# Tuning a minibinder against a helix-turn-helix protein

The target is a helix-turn-helix protein, or one domain of it, from Betaproteobacteria: MRPSTNQPLMEALALELKVRRRELGLTQEDLAGRCNLDRPYISLIEVARKQPTLSVLYRLSEALELPLSCFMGRVQARYQNEHAMSQLTSTNSATDSVGGPAVEQS

The starting binder has 71 residues: LRDLKKYLDEEDEGYYRLAARLYDYFRRNRLSRREQARVAREVGRGFSPSEFELLAYILEEQFGANVYDLQ

In silico complex, binder last:
Amino acid sequence: MRPSTNQPLMEALALELKVRRRELGLTQEDLAGRCNLDRPYISLIEVARKQPTLSVLYRLSEALELPLSCFMGRVQARYQNEHAMSQLTSTNSATDSVGGPAVEQS
Amino acid sequence: LRDLKKYLDEEDEGYYRLAARLYDYFRRNRLSRREQARVAREVGRGFSPSEFELLAYILEEQFGANVYDLQ
């Protein structure tokens, strides 16, 4: 286990991997075959338990028929969206809590 | 709210079932943590490292049985 992992980033990666794999109609076993990886290893990435190396990310992007930059761009966008949401809920700034009149009830 | 059964791919069904049977065995025989780890390693003899880690992950996350990090 790596001691300094970024769990939200691993979750963003896991979800984007799953989404793209499904876009292509691939099972985890199909993807594993394309990458020459164990299917259980793919499963561990998709539950955000395992952080792949840079080399594995490259092999995954090739198997997913996307340039590495495009695949990682999707991951980054998802990760950044989660950061924006966290900032809206955690700061005492004048950031609008868009939407809820319910905030004033209690 | 992570129900692991909802997150696991159906290709992992075999590992989920194995983990459930192992947990039932651990419970029925009142095995200690050390014994649980030993049994899991025996059942997982011949598993690849990722294969065993997936089994151990399911045991930990779904059933609360920690079998991976024993010396």
């Amino acid at each position: 286990m790596r001691p300094s992992t970024n769990q939200p980033l691993m979750e963003a990666l896991a979800l984007e991997l799953k989404v793209r794999r499904r876009e292509l109609g691939l099972t985890q076993e199909d993807l594993a075959g394309r990458c020459n990886l164990d299917r259980p290893y793919i499963s561990l990435i998709e539950v955000a338990r395992k952080q792949p190396t840079l080399s594995v990310l490259y092999r995954l992007s090739e198997a997913l028929e996307l340039p590495l930059s495009c695949f990682m761009g999707r991951v980054q966008a998802r990760y950044q969206n989660e950061h924006a949401m966290s900032q809206l809920t955690s700061t005492n700034s004048a950031t609008d809590s868009v939407g809820g009149p319910a905030v004033e009830q209690s | 709210l992570r129900d692991l059964k909802k997150y696991l791919d159906e290709e992992d069904e075999g590992y989920y079932r194995l983990a459930a049977r192992l947990y039932d065995y651990f419970r029925r025989n009142r095995l200690s943590r050390r014994e649980q780890a030993r049994v899991a390693r025996e059942v997982g003899r011949g598993f690849s490292p990722s294969e065993f880690e997936l089994l151990a992950y399911i045991l930990e996350e779904q059933f609360g049985a920690n079998v991976y990090d024993l010396q």

The site centers on a helical stretch of the target where P40, Y41, L44 and V47 offer nonpolar surface around the polar S43. Charged target residues border it, including R21, E29, D38, R39, R49 and K50. The binder meets this surface with its third helix, the start of its first helix and nearby loops.

All structures and binding outcomes here are computed estimates of the interface, untested by experiment. Each variant mutates the incumbent, the best binder so far, and is compared with it.

## 1. S50A, L54Y and E60K

Along the binder's third helix, S50 rests on target P40 and Y41, L54 covers target P40 and L44, and E60 forms a salt bridge with target R49.

Predicted binding is much weaker, and no reliable bound structure emerges. Tyrosine may crowd the interface and lysine may repel the arginine, but their effects cannot be separated.

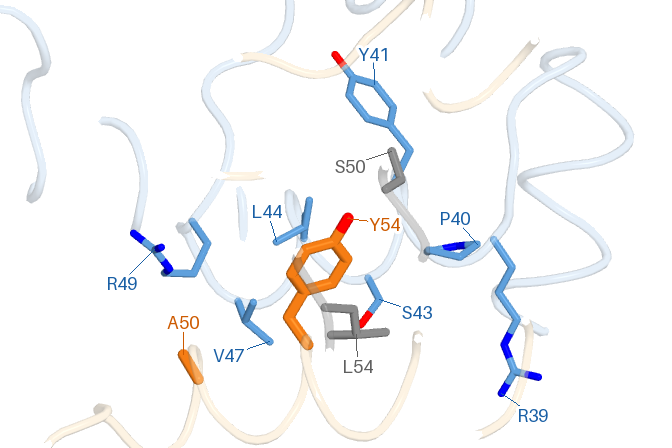
L54Y and S50A near target P40, Y41 and L44, with old side chains gray, new ones orange and target residues blue. Dashes in these pictures mark polar contacts in a single prediction; the text follows the consensus of the predictions, so the two can differ.

## 2. Y57L

Binder Y57, also in the third helix, lies against target V47 and R49.

Predicted binding is stronger, and this variant becomes the incumbent. Leucine keeps only the contact with target R49, while binder L1 and L4 settle onto target V47. Binder E61 replaces E60 as the arginine's salt bridge partner. The smaller side chain may leave room for the binder's N-terminal loop to close in.

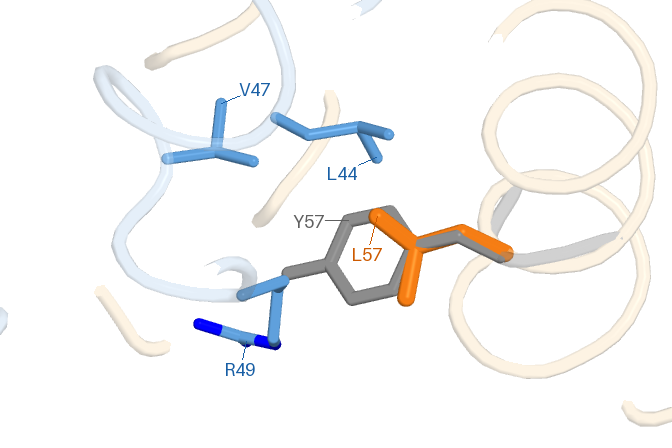
Y57L near target L44, V47 and R49, with the old binder overlaid on the new pose.

## 3. Q62E

Binder Q62 sits in the third helix without any lasting contact with the target.

The mutation strengthens predicted binding and is kept. Glutamate finds no steady partner either, so contacts do not explain the gain. Extra negative charge might suit the site's basic residues from a distance.

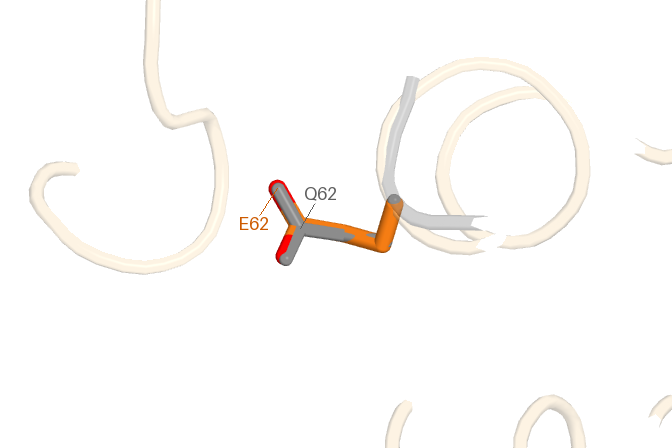
Q62E, with no target residue close enough to draw.

## 4. S48A and S50K

Binder S48, in the loop before the third helix, hydrogen bonds to target D38. Binder S50 sits against target P40 and Y41.

This pair gives much weaker predicted binding, with no dependable placement on the target. Alanine cannot make the side-chain hydrogen bond, and lysine may be too long for the serine's space. Either could be responsible.

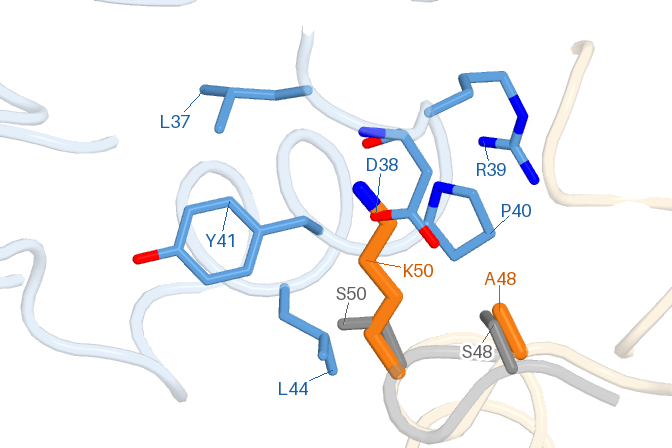
S48A and S50K near target D38, P40 and Y41, with the variant overlaid on the earlier pose.

## 5. L8M, E10D and E53D

Binder loop residue L8 grazes target S43 and V47, and first-helix E10 pairs with target R22. In the third helix, E53 lies across target L44 and forms a salt bridge with target K50.

Predicted binding is far weaker, and the bound arrangement is uncertain. Both aspartates preserve charge but shorten reach, which may put their salt bridges out of range. The methionine could also contribute.

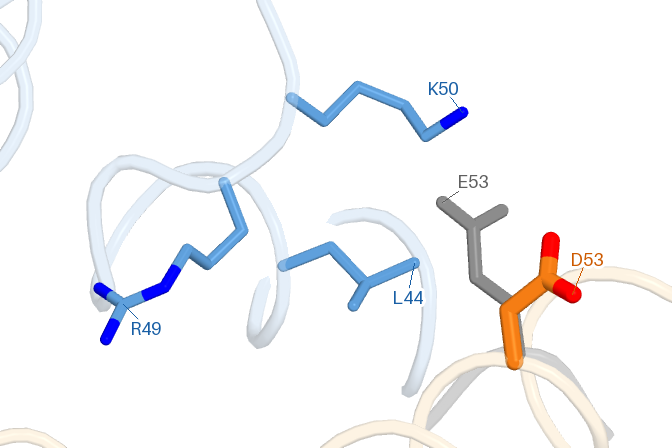
E53D near target L44, R49 and K50, with the variant overlaid on the earlier pose.

## 6. E11D

Binder E11, early in the first helix, hydrogen bonds to the backbone of target Q28 and E29, despite the latter's negative charge. It also touches target T27, Q28 and R39.

Removing one methylene group makes predicted binding much weaker and leaves no trustworthy pose. Backbone groups have little freedom to move toward a partner, so aspartate probably falls short of them.

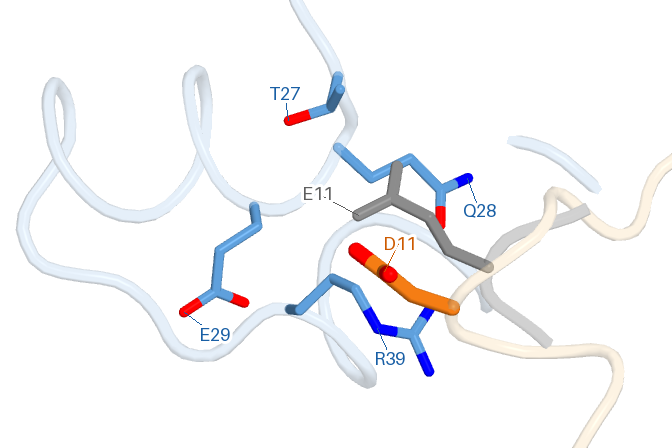
E11D near target Q28, E29 and R39, with the variant overlaid on the earlier pose.

## 7. G14P, D24S and F47W

Binder G14 and D24 belong to the first helix, and F47 to the loop before the third. None consistently touches the target.

Predicted binding is stronger, so all three mutations carry forward. The new residues also lack steady target contacts. Proline might stiffen the start of its helix, or tryptophan might improve internal packing, but neither idea is tested alone.

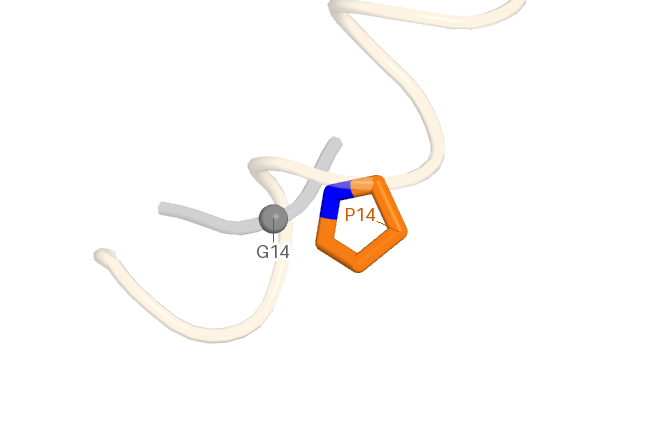
G14P, with no target residue within drawing range.

## 8. L54K

Binder L54 lies on the nonpolar side chains of target P40 and L44.

With lysine here, predicted binding is much weaker. The binder shifts, and the lysine touches and hydrogen bonds to target S43 instead. That polar contact seems a poor trade for covering the hydrophobic patch.

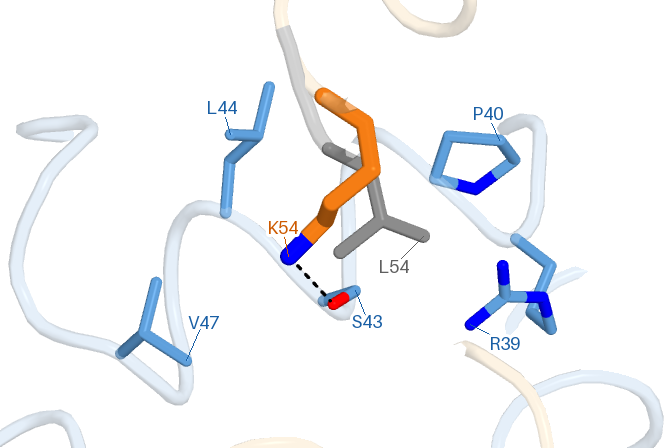
L54K near target P40, S43 and L44.

## 9. E51M, L54M and L57Y

In the binder's third helix, E51 touches target P40, L54 spans target P40 and L44, and L57 meets target R49.

The combination is predicted to bind far more weakly. Binder M51 only brushes target P40, and M54 keeps just target L44, so poorer coverage of the proline may be a cause. The restored tyrosine regains target V47 as binder L4 loses it, and the salt bridge to target R49 returns from binder E61 to E60.

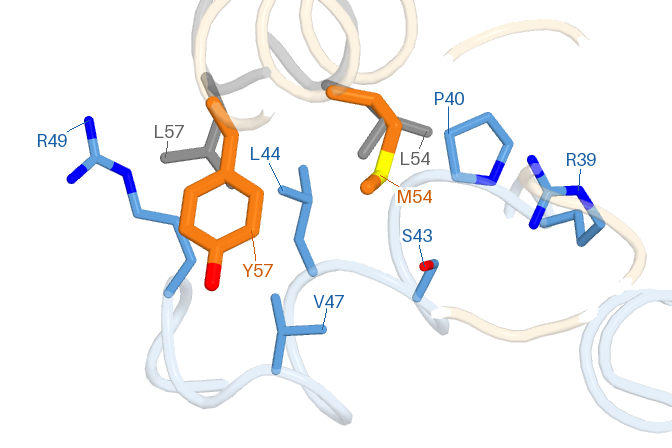
L54M and L57Y near target P40, L44, V47 and R49.

## 10. E11Y, E53W and L54A

Binder E11 holds the backbone of target Q28 and E29, E53 reaches target L44 and K50, and L54 covers target P40 and L44.

Predicted binding weakens sharply, and the binder cannot be placed with confidence. Losing two carboxylates and most of the leucine probably undermines several anchors at once.

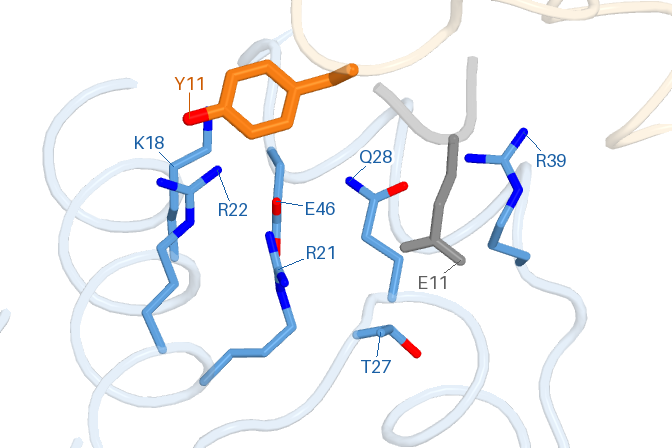
E11Y near target R21, Q28 and R39, with the variant overlaid on the earlier pose.

## 11. E51I and L54M

Binder E51 and L54 share target P40, and the leucine also contacts target L44.

The result is much weaker predicted binding. Isoleucine stays on target P40, joined by binder Y15, while methionine lies on target S43 and L44. As in variant 9, methionine misses the proline, but both variants also remove binder E51, so the cause remains open.

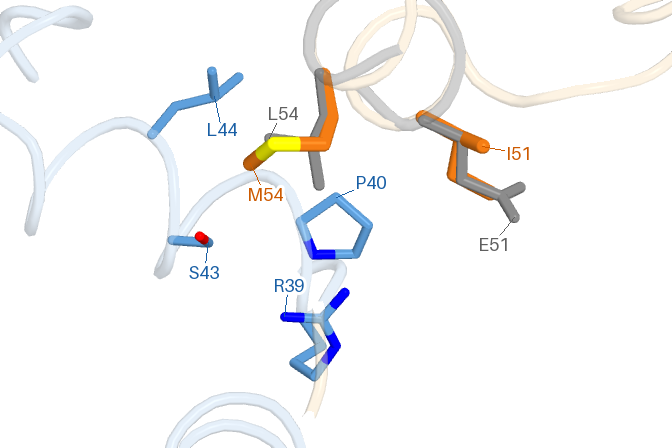
E51I and L54M near target P40, S43 and L44.

## 12. L54R

Arginine replaces the binder leucine that bridges target P40 and L44.

Predicted binding is far weaker. The arginine hydrogen bonds to target S43 and stretches over target L44 and V47, but leaves target P40. New contacts elsewhere, including binder Y7 on target V47, do not make up the difference. As with lysine, partly burying a charge is probably costly.

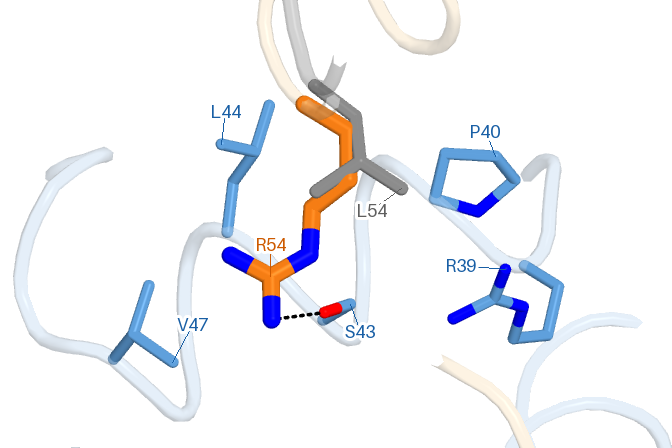
L54R near target P40, S43, L44 and V47.

## 13. L1I

At the tip of the incumbent's N-terminal loop, L1 touches target Q7.

Predicted binding is essentially unchanged, and the incumbent stays. Isoleucine contacts target E11, A48 and R49, and its backbone hydrogen bonds to that arginine. A flexible chain end may have several similarly useful resting places.

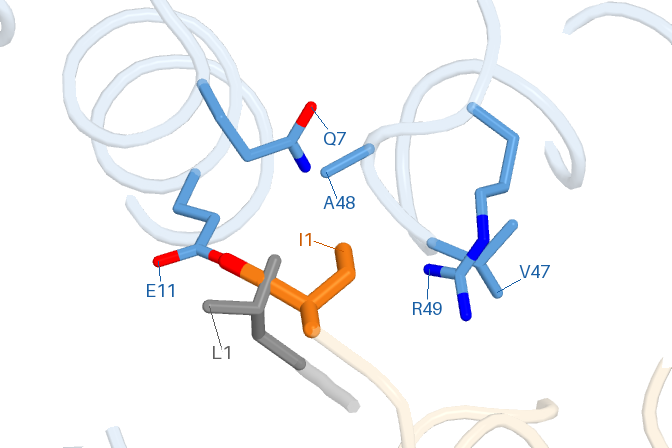
L1I near target Q7, E11, A48 and R49, with the old binder overlaid on the new pose.

## 14. D9Y and E60R

Binder loop residue D9 forms a salt bridge with target R21, touches target Q28 and lies near the negative target E46. Binder E60 now has no steady target partner.

Together the mutations make predicted binding much weaker. Tyrosine moves onto target V47, which binder L4 leaves, and binder E10 takes over target R21. The new arginine sits close to target R49. Both loop rearrangement and charge repulsion are plausible causes.

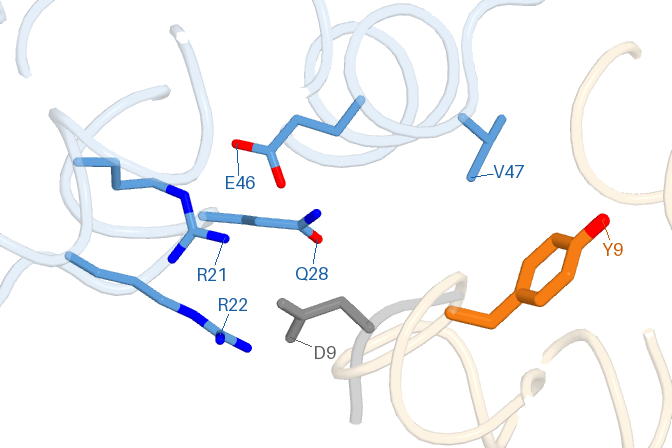
D9Y near target R21, Q28, E46 and V47.

## 15. E11Q and L54V

Binder E11 hydrogen bonds to the target backbone at Q28 and E29, while binder L54 rests on target P40 and L44.

Predicted binding is far weaker, without a convincing bound structure. Glutamine keeps the length but loses the charge that may strengthen those hydrogen bonds. Valine stays hydrophobic but may be too short. This pair cannot tell us which matters more.

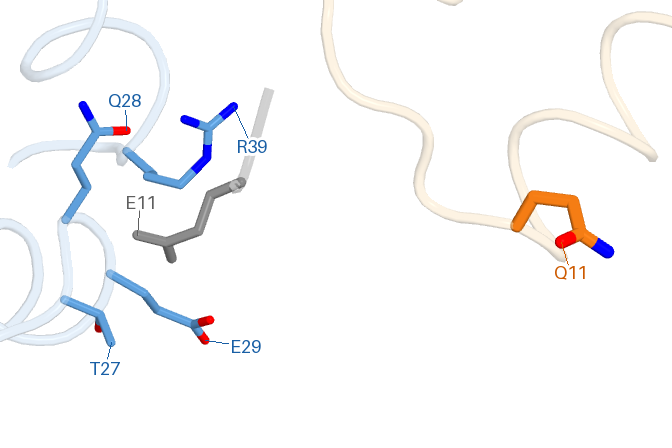
E11Q near target Q28, E29 and R39, with the variant overlaid on the earlier pose.

## 16. K6P and G44A

Binder K6, in the N-terminal loop, and G44, in the second helix, make no persistent target contacts.

Stronger predicted binding makes this the new incumbent. Neither new residue engages the target steadily, but binder Y7 now rests on target V47. Proline may restrain the loop, and alanine generally favors helices more than glycine does, so either could help hold the binder in shape.

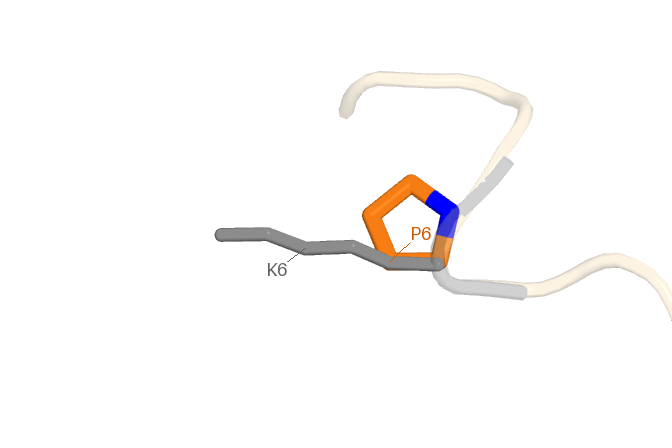
K6P, with no target residue near enough to show.

## 17. E61R

Binder E61, in the third helix, forms the salt bridge with target R49.

Reversing the charge weakens predicted binding. Two arginines now sit close together, and binder R2 loses its backbone hydrogen bond to target R49. Trading attraction for repulsion likely outweighs gains elsewhere, including a backbone hydrogen bond from binder Y7 to target K18.

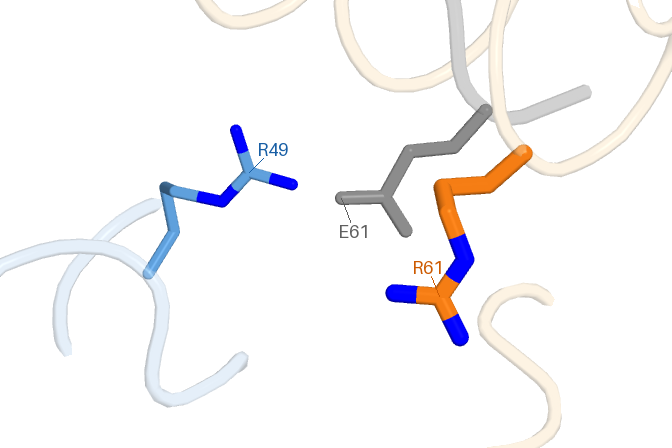
E61R beside target R49.

## 18. R2H and E53I

Binder loop residue R2 touches target E11 and makes a backbone hydrogen bond to target R49. Binder E53 contacts target L44 and pairs with target K50.

Predicted binding is weaker. Histidine preserves both contacts and adds a hydrogen bond to target R49, while isoleucine retains only target L44. The missing salt bridge may explain the decline, despite new ones from binder D9 and E10 to target R22, but neither mutation is isolated.

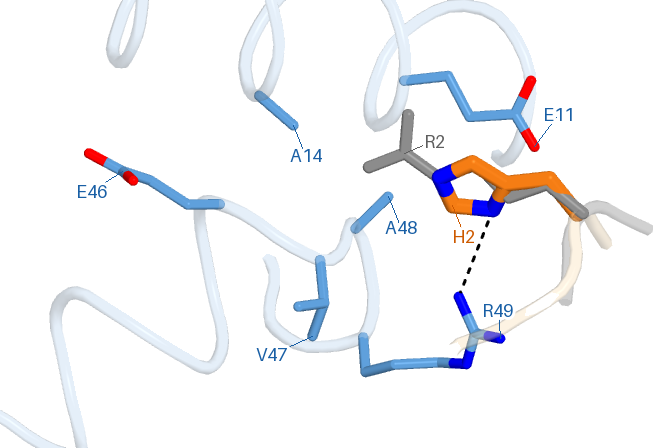
R2H near target E11, A48 and R49.

## 19. L8N

Binder L8, in the N-terminal loop, makes only glancing contact with target V47.

Asparagine leaves predicted binding much weaker. It just grazes target K18, and binder R2 loses its hold on target E11 and R49, although binder L54 gains target S43. The leucine may help position the loop, a job its light target contact would not reveal.

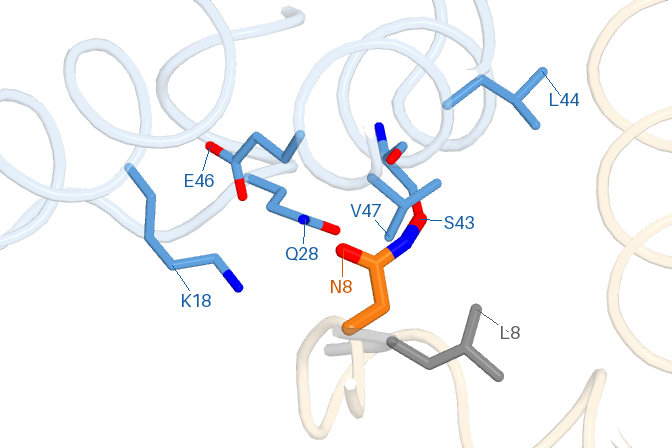
L8N near target K18, S43 and V47.

## What the predictions favor

The best design is variant 16, which carries K6P, G14P, D24S, G44A, F47W, Y57L and Q62E. Its modelled interface is confident, and its predicted binding is much stronger than the starting binder's.

Its sequence is: LRDLKPYLDEEDEPYYRLAARLYSYFRRNRLSRREQARVAREVARGWSPSEFELLALILEEEFGANVYDLQ

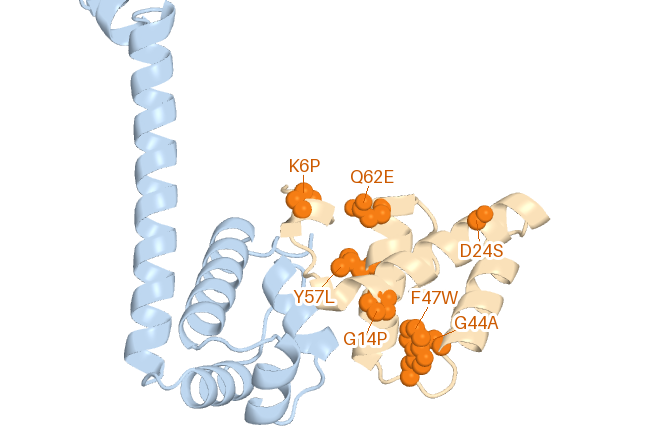
The final complex, with the target pale blue, the binder pale orange and side chains that differ from the start as orange spheres.

At the center, the predictions favor leucine at binder position 54, covering target P40 and L44. Lysine and arginine fare poorly there; other replacements do too, but appear only alongside further mutations. Nearby, binder S48 hydrogen bonds to target D38, and binder S50 and E51 rest on target P40, though the case for keeping them also comes from combined mutations.

Around this patch, the predictions favor acidic side chains with enough reach. The clearest cases are binder E11, against the backbone of target Q28 and E29, and binder E61, opposite target R49. Binder D9, D12 and E53 add salt bridges to target R21, R39 and K50, respectively, but none is tested alone.

Leucine is preferred to tyrosine at binder position 57 and to asparagine at position 8, perhaps because both leucines suit the loop that places binder L4 and Y7 on target V47. Mutations without direct contacts can also help, possibly by steadying the fold or adjusting charge. The predictions argue against shortening binder E11, placing a positive charge on the hydrophobic patch or beside target R49, and assuming that a residue with little target contact is free to change.